# Designing a minibinder for a YwpF-like protein

The target is a YwpF-like protein from Priestia koreensis, possibly a single domain of it. The binding site lies mainly on its β-strands and adjoining loops.

Target sequence: MKTFKLVALTVVVGEENENRHPIELLDGLIINQEDGENHWTIEALVESKYVELFQELDQEKQPFTIQATITKSSNDPATFKVSVAKITVFEHTVSILLDGILLARKLSIAETILEDLISRGLEGEQLLEHFKERIHYKTIPHSK

Starting binder, 78 residues: SSRIEKLYKFLLKILRKNASGIDDKEIDRRANVLFNFLSPILEKNDDDDDDDDFEFYDEDDEDGDAYYRRYFDDFDSQ

Modelled complex:
Amino acid sequence: MKTFKLVALTVVVGEENENRHPIELLDGLIINQEDGENHWTIEALVESKYVELFQELDQEKQPFTIQATITKSSNDPATFKVSVAKITVFEHTVSILLDGILLARKLSIAETILEDLISRGLEGEQLLEHFKERIHYKTIPHSK
Amino acid sequence: SSRIEKLYKFLLKILRKNASGIDDKEIDRRANVLFNFLSPILEKNDDDDDDDDFEFYDEDDEDGDAYYRRYFDDFDSQ
Repeated sequence: MKTFKLVALTVVVGEENENRHPIELLDGLIINQEDGENHWTIEALVESKYVELFQELDQEKQPFTIQATITKSSNDPATFKVSVAKITVFEHTVSILLDGILLARKLSIAETILEDLISRGLEGEQLLEHFKERIHYKTIPHSK
Repeated sequence: SSRIEKLYKFLLKILRKNASGIDDKEIDRRANVLFNFLSPILEKNDDDDDDDDFEFYDEDDEDGDAYYRRYFDDFDSQ
């Protein structure tokens, strides 16, 4: 089981993710259960003003989408499909447990390049040649 | 079991490290909530070996990004 600092959390709801609720964290953890089922647990310590939002999400009985920034604020957010597992109210704060799955990064950098090149109509040797050029550019230290 | 005891101690350790300005009683309650949620998950794993290590990565851990990317790369293949 591997645990990471949760540094940012956004709840994303509505069709086409139109409603975004950034959550101000007092503290947070994100935990890979390492159970072979791609399950993750998120714990967010928040101010009491967030309790109604998460109670409403819990009542809907449907998984919802979050974006979480993990370890460092400079990391790209990861996307999870989660449900509320538990809401625990303390004196001035609330602990929110979310349980769910990491959605695969839509594509790796390589897959993103391939999807773009295929969408432009490249095939066969032309596809391979442009792919190699794009990958070589990405392996230069100025890219992540 | 000893894994379950290790889990509780680990949760306390990381919550205390991570929780600047948060009351110790609140940290204990958070640890209990997390422990009660996670302990059944550990028990459901049929893995009887004792090589399960609990690891914590934050912004001060230079290895944190490397471990984070390994998990993303592993899950991208599914």

Structures and binding changes are all computed, and none is confirmed by measurement. Each candidate carries substitutions in the template, the best binder so far, and is compared with it.

## E26Q/N45E/E59N/Y71Q

Q: Is E26Q/N45E/E59N/Y71Q likely to gain or lose affinity?

A: Likely neither. In the binder's second helix, Gln26 keeps glutamate's hydrogen bond to target Thr93 but loses packing against target Leu45. Binder Asn59 retains a backbone bond to target Thr71, which needs no particular side chain.

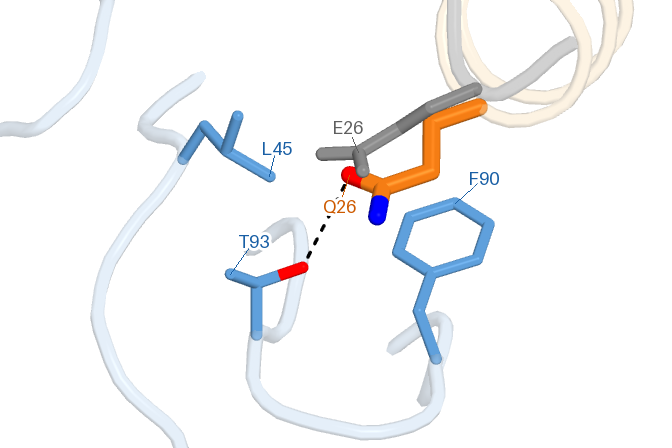
E26Q near target Leu45, Phe90 and Thr93, with the old side chain gray, the new orange and target residues blue. These views use one predicted model apiece and draw its polar contacts as dashes; the text counts only contacts that most of the models share.

## L15I/I22E/F75L/D76L

Q: Claim: L15I/I22E/F75L/D76L is predicted to bind better than the template. Agree or disagree?

A: Disagree; it is predicted to be about equal. Binder positions 15 and 22 draw back from target Leu29 and Leu45, while loop residue Leu75 trades target Asn38 for Leu102. The hydrophobic losses and gains may cancel.

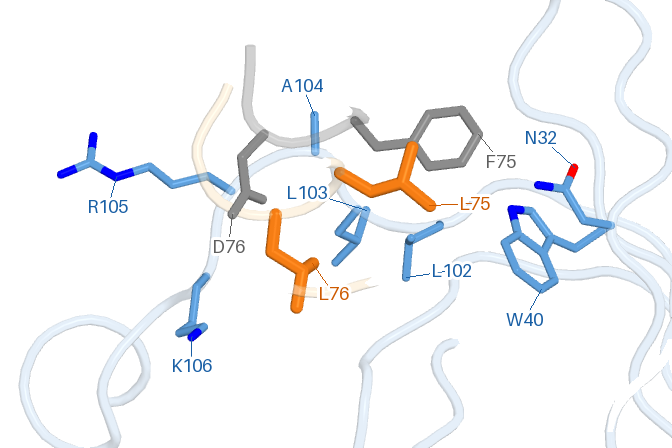
F75L/D76L near target Leu102, Leu103, Ala104 and Arg105.

## Y57T

Q: Would you estimate that Y57T strengthens, weakens or preserves binding?

A: Preserves it, by this estimate. Threonine gives up tyrosine's contact with target Lys2, but the binder's strand keeps its backbone bonds to target Thr3 and Lys5. Threonine suits β-strands, and the pairing may matter more than the ring.

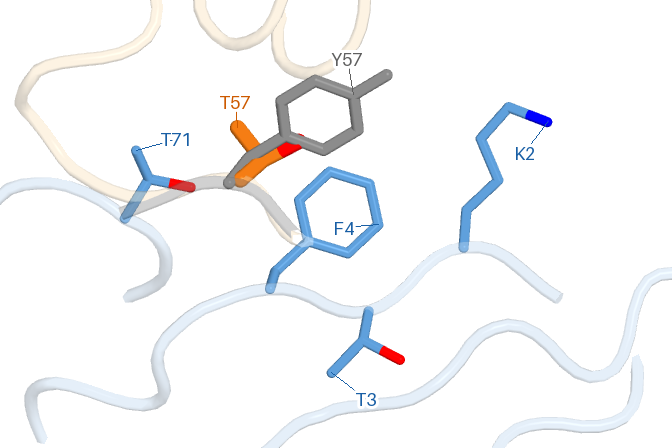
Y57T beside target Lys2, Thr3 and Phe4.

## L34N

Q: Would L34N be expected to tighten or loosen the grip on the target?

A: Neither, likely. Asparagine in the binder's second helix rests against target Glu43, as leucine does. With a charged neighbor, this spot seems to tolerate a polar side chain.

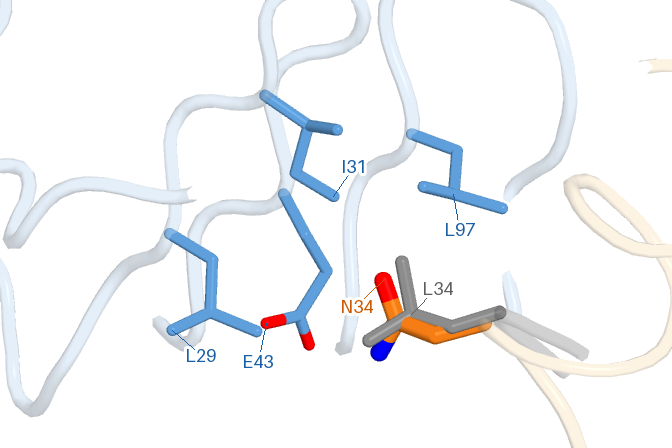
L34N among target Leu29, Ile31, Glu43 and Leu97.

## R29I/V33L/L38I/D76T

Q: Predict the direction in which R29I/V33L/L38I/D76T shifts affinity.

A: Neither direction; affinity is likely unchanged. Along the binder's second helix, Ile29 replaces arginine against target Phe90, Leu33 adds target Lys86, and Ile38 loses target Thr41. These exchanges appear to balance.

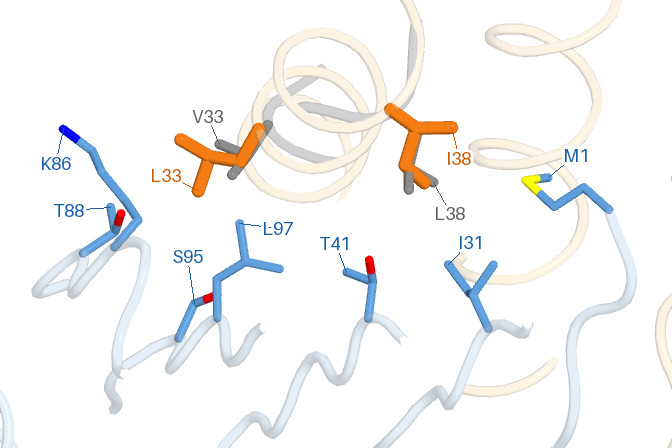
V33L/L38I near target Met1, Thr41, Lys86 and Thr88.

## E55L

Q: In your opinion, does E55L push predicted affinity up or down?

A: Neither, it seems. Leucine cannot keep the binder strand's salt bridge to target Lys2. The pose shifts, and its backbone bonds to target Met1 instead of Thr3, so the new pairing may compensate.

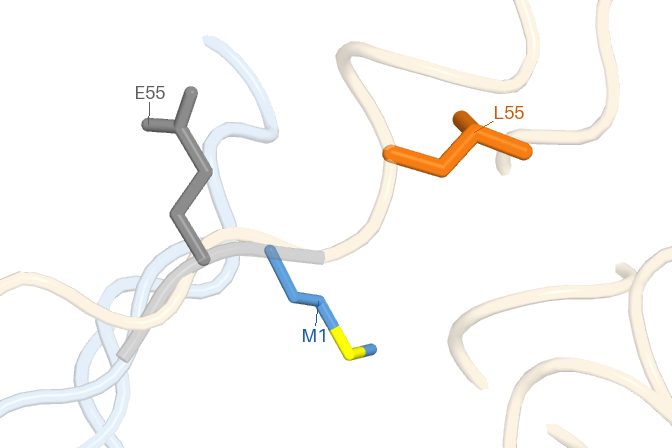
E55L by target Met1, with the old binder laid onto the new pose.

## L7D/R30M/V33I/F56W

Q: Assess whether L7D/R30M/V33I/F56W is likely to gain or lose affinity.

A: Affinity probably holds. Binder Met30 forfeits arginine's salt bridges to target Asp27 and Glu43, yet still lies against target Leu45 and Phe90. Nonpolar packing may be much of this position's contribution.

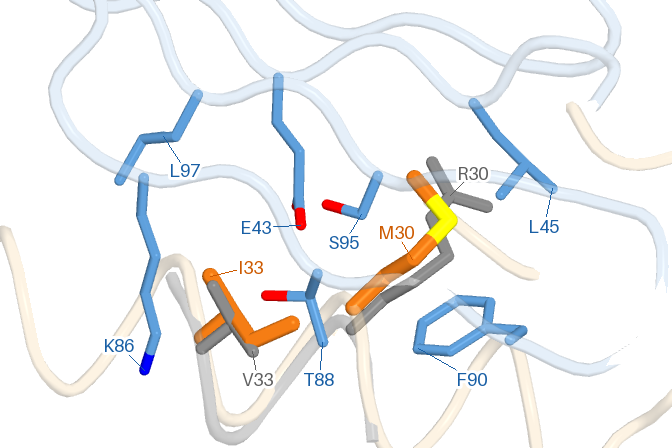
R30M/V33I near target Glu43, Leu45, Thr88 and Phe90.

## I14Y/N18I/Y57S/E59Q

Q: Claim: I14Y/N18I/Y57S/E59Q improves predicted binding. Agree or disagree?

A: Disagree; it is predicted to bind worse, so the template stays. Tyr14 in the binder's first helix gains bonds to the target backbone, but binder Ser57 loses its backbone bond to target Lys5, and binder Phe56 leaves target Thr3, Phe4 and Leu29. The bulky tyrosine may crowd the strand, though no substitution is tested alone.

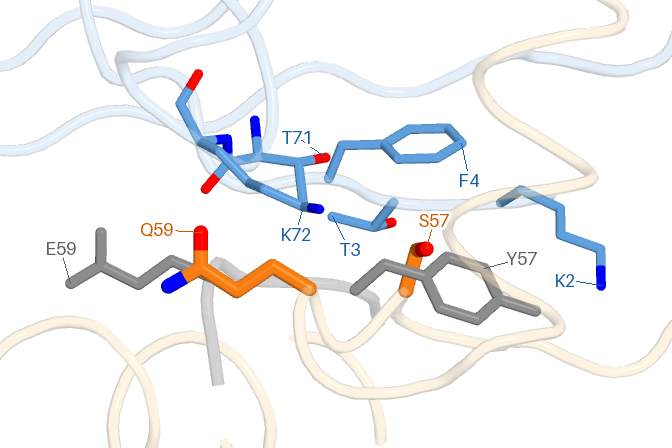
Y57S/E59Q near target Thr3, Phe4, Thr71 and Lys72.

## Y71E

Q: What is your best estimate: does Y71E strengthen, weaken or preserve binding?

A: The estimate is that it preserves it. In the binder's third helix, tyrosine's packing on target Asn32 gives way to glancing contacts with target Leu102, Ala104 and Arg105. The ring seems dispensable in this template.

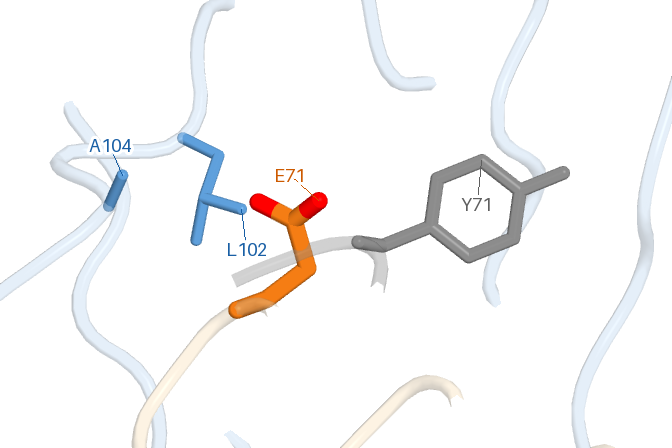
Y71E near target Leu102 and Ala104, with the old binder laid onto the new pose.

## F10D/F37H/D53S/Y71E

Q: Would F10D/F37H/D53S/Y71E tighten or loosen the modelled grip?

A: Probably neither. Binder His37 covers less surface than phenylalanine but hydrogen-bonds to target Asp99. Binder Asp10 loses phenylalanine's contact with target Thr3, while Ser53 gains a backbone bond to target Met1. Opposing effects could be hidden here.

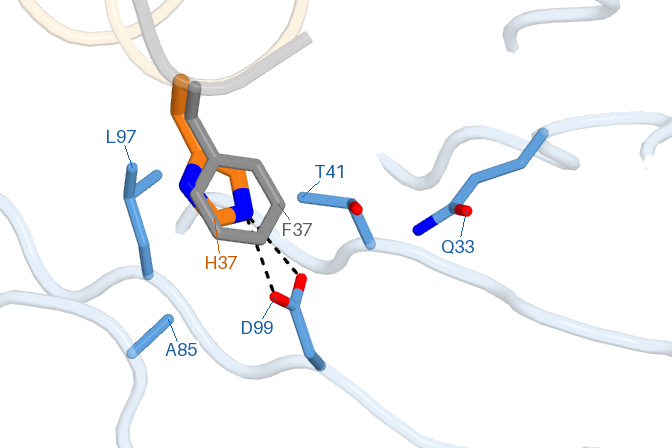
F37H among target Thr41, Ala85, Leu97 and Asp99.

## F56W

Q: Which way do you predict F56W shifts affinity?

A: Neither way; it likely stays level. Tryptophan on the binder's strand covers the same target residues as phenylalanine: Thr3, Phe4, Lys5 and Leu29. The larger ring fits but finds no additional partner.

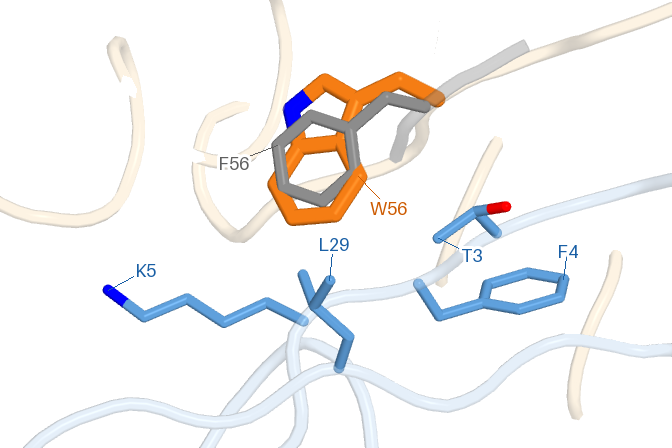
F56W against target Thr3, Phe4, Lys5 and Leu29.

## E26I

Q: I'd welcome your opinion: does E26I push predicted affinity up or down?

A: Up, and this candidate becomes the template. Binder Ile26 gives up the hydrogen bond to target Thr93 and keeps the packing against target Leu45 and Phe90. A nonpolar side chain plausibly suits this greasy patch better than a carboxylate, which is costly to shield from water. Glutamine, uncharged but still polar, brought no gain in its combination.

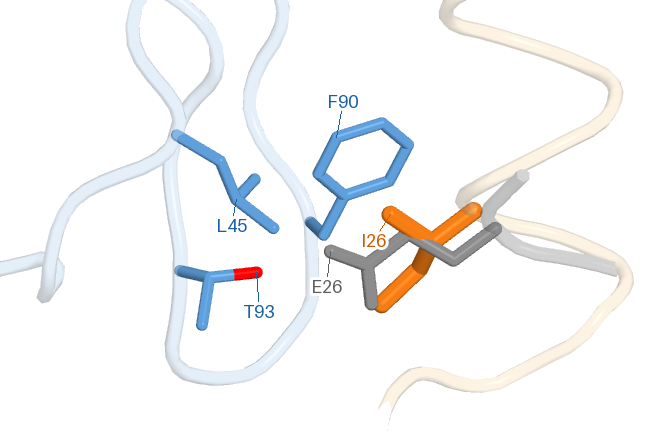
E26I beside target Leu45, Phe90 and Thr93.

## N18S/F37H/N45R/Y67A

Q: Is N18S/F37H/N45R/Y67A more likely to gain affinity or lose it?

A: Likely to gain, and all four substitutions carry forward. Where asparagine only grazes the target, binder Ser18 hydrogen-bonds to target Lys5 and Asp27. Binder His37 bonds to target Asp99, and Arg45 to the backbone of target Glu34. Binder Ala67 meets target Phe4 in place of tyrosine's contact with Lys2. The added polar bonds may explain the gain, but credit is shared, and His37 has already appeared in a neutral candidate.

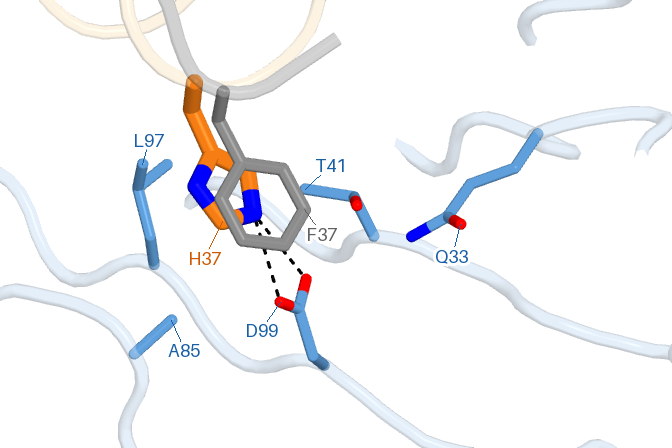
F37H with target Gln33, Leu97 and Asp99.

## D53A

Q: Claim: D53A is a better binder in the model. Agree or disagree?

A: Disagree; it is computed to be about equal. Alanine in this binder loop removes a negative charge near target Glu34, but also a side-chain bond to target Met1. The two may offset each other, and the backbone pairing remains.

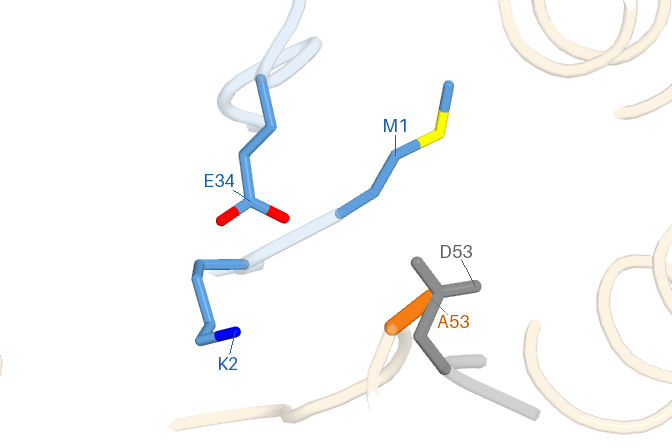
D53A near target Met1, Lys2 and Glu34.

## I14A/G64A/D73L/F75E

Q: Could you estimate whether I14A/G64A/D73L/F75E strengthens, weakens or preserves binding?

A: Strengthens, by this estimate, making it the new template. The contacts explain little: binder Ala14 loses target Thr3 and Leu29, Ala64 and Leu73 only brush the target, and Glu75 has no steady partner. Binder Ala19 does gain a backbone bond to target Asp27. Alanine's preference for helices might also steady the binder.

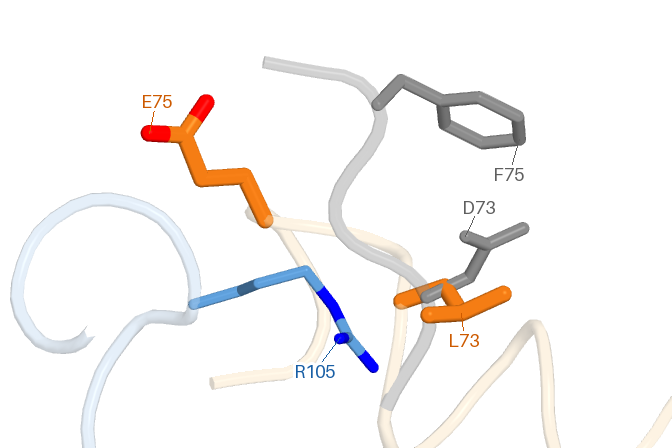
F75E/D73L near target Arg105, with the old binder laid onto the new pose.

## A19G/L42V/D49E/D53E

Q: Is A19G/L42V/D49E/D53E expected to tighten or loosen the grip?

A: Neither, most likely. Binder Gly19 and Glu53 keep backbone bonds to target Asp27 and Met1, Val42 still touches target Met1, and Glu49 makes no lasting contact. These conservative changes leave the interface largely intact.

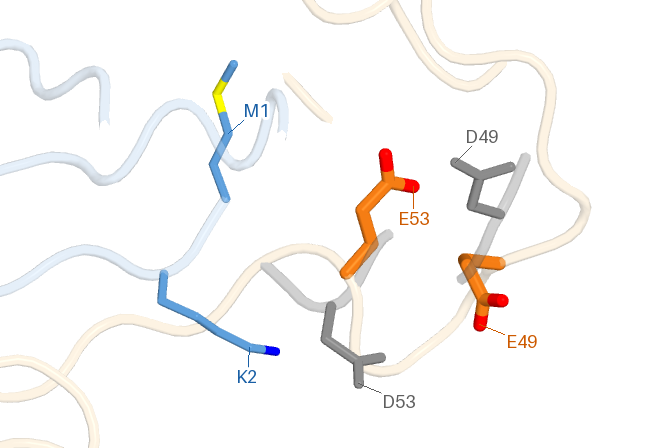
D53E/D49E near target Met1 and Lys2.

## F10K/R29W/E59V/Y68W

Q: Predict how F10K/R29W/E59V/Y68W shifts affinity.

A: Downward; affinity likely drops sharply, and the template stays. Binder Trp68 reaches target Phe4, Trp40 and Ala78 but loses tyrosine's bond to the backbone of target Asp76. Binder Val59 leaves target Lys72, Lys10 leaves Thr3, and Trp29 stays on Phe90. The large rings may disturb the fit, but the contacts single out no cause, and losing Phe10 was tolerated earlier.

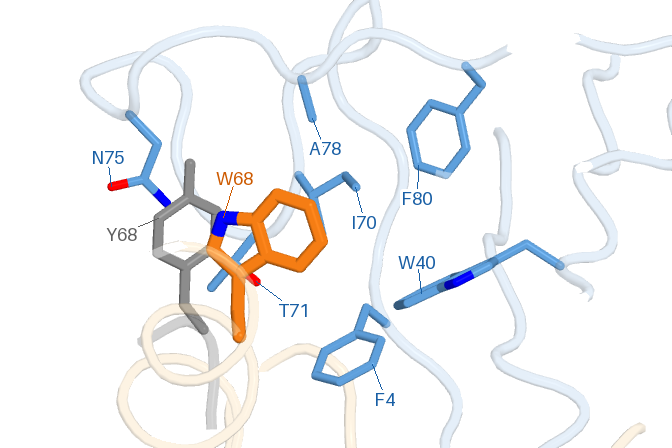
Y68W among target Phe4, Trp40, Ile70 and Ala78.

## S18E/I26V/H37F/I41Q

Q: Do you expect S18E/I26V/H37F/I41Q to push affinity up or down?

A: Down, in the prediction, so it is not kept. Binder Glu18 loses serine's bonds to target Lys5 and Asp27, and Phe37 regains packing but loses the bond to target Asp99. Val26 keeps isoleucine's partners, while Gln41 trades packing on target Met1 for a bond to target Gln33. The lost hydrogen bonds are plausible causes, though neither position is isolated.

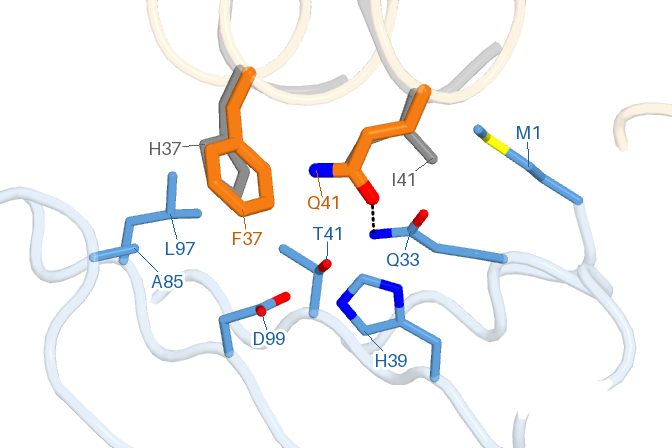
H37F/I41Q near target Met1, Gln33, Leu97 and Asp99.

## The resulting design

The best design combines E26I, N18S/F37H/N45R/Y67A and I14A/G64A/D73L/F75E. It is predicted to bind far better than the start, with a confidently modelled interface.

Final sequence: SSRIEKLYKFLLKALRKSASGIDDKIIDRRANVLFNHLSPILEKRDDDDDDDDFEFYDEDDEDADAAYRRYFLDEDSQ

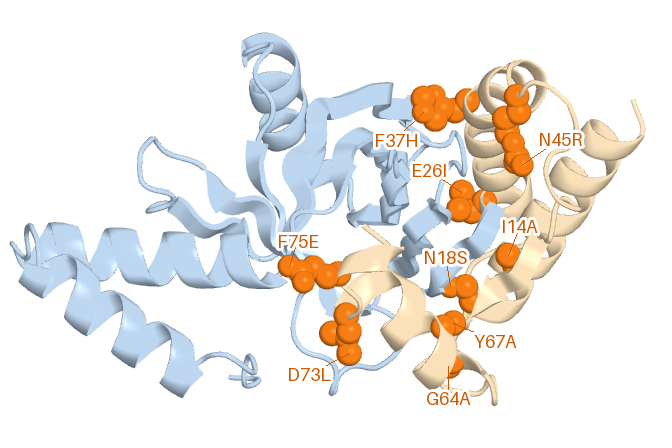
The final complex, target pale blue and binder pale orange, with side chains that differ from the start as orange spheres.

## What the target wants

The predictions favor a binder strand, around positions 53 to 57, whose backbone pairs with the target's first strand, with an aromatic residue at 56 covering target Leu29. On the second helix they favor isoleucine at 26 against target Leu45 and Phe90, the only gain traced to one substitution. Binder Leu38, Ile41 and Leu42 cluster on target Met1, while Tyr68 and Phe72 cover target Ile70.

With less certainty, they favor hydrogen-bonding side chains at the polar spots: binder Ser18 for target Lys5 and Asp27, His37 for target Asp99, and Arg45 for the backbone of target Glu34.

They argue against an acidic residue at 26 and against bulk for its own sake. Tyrosine at 14 and tryptophan at 29 and 68 appear only in combinations predicted to bind worse, as does the joint removal of Ser18 and His37.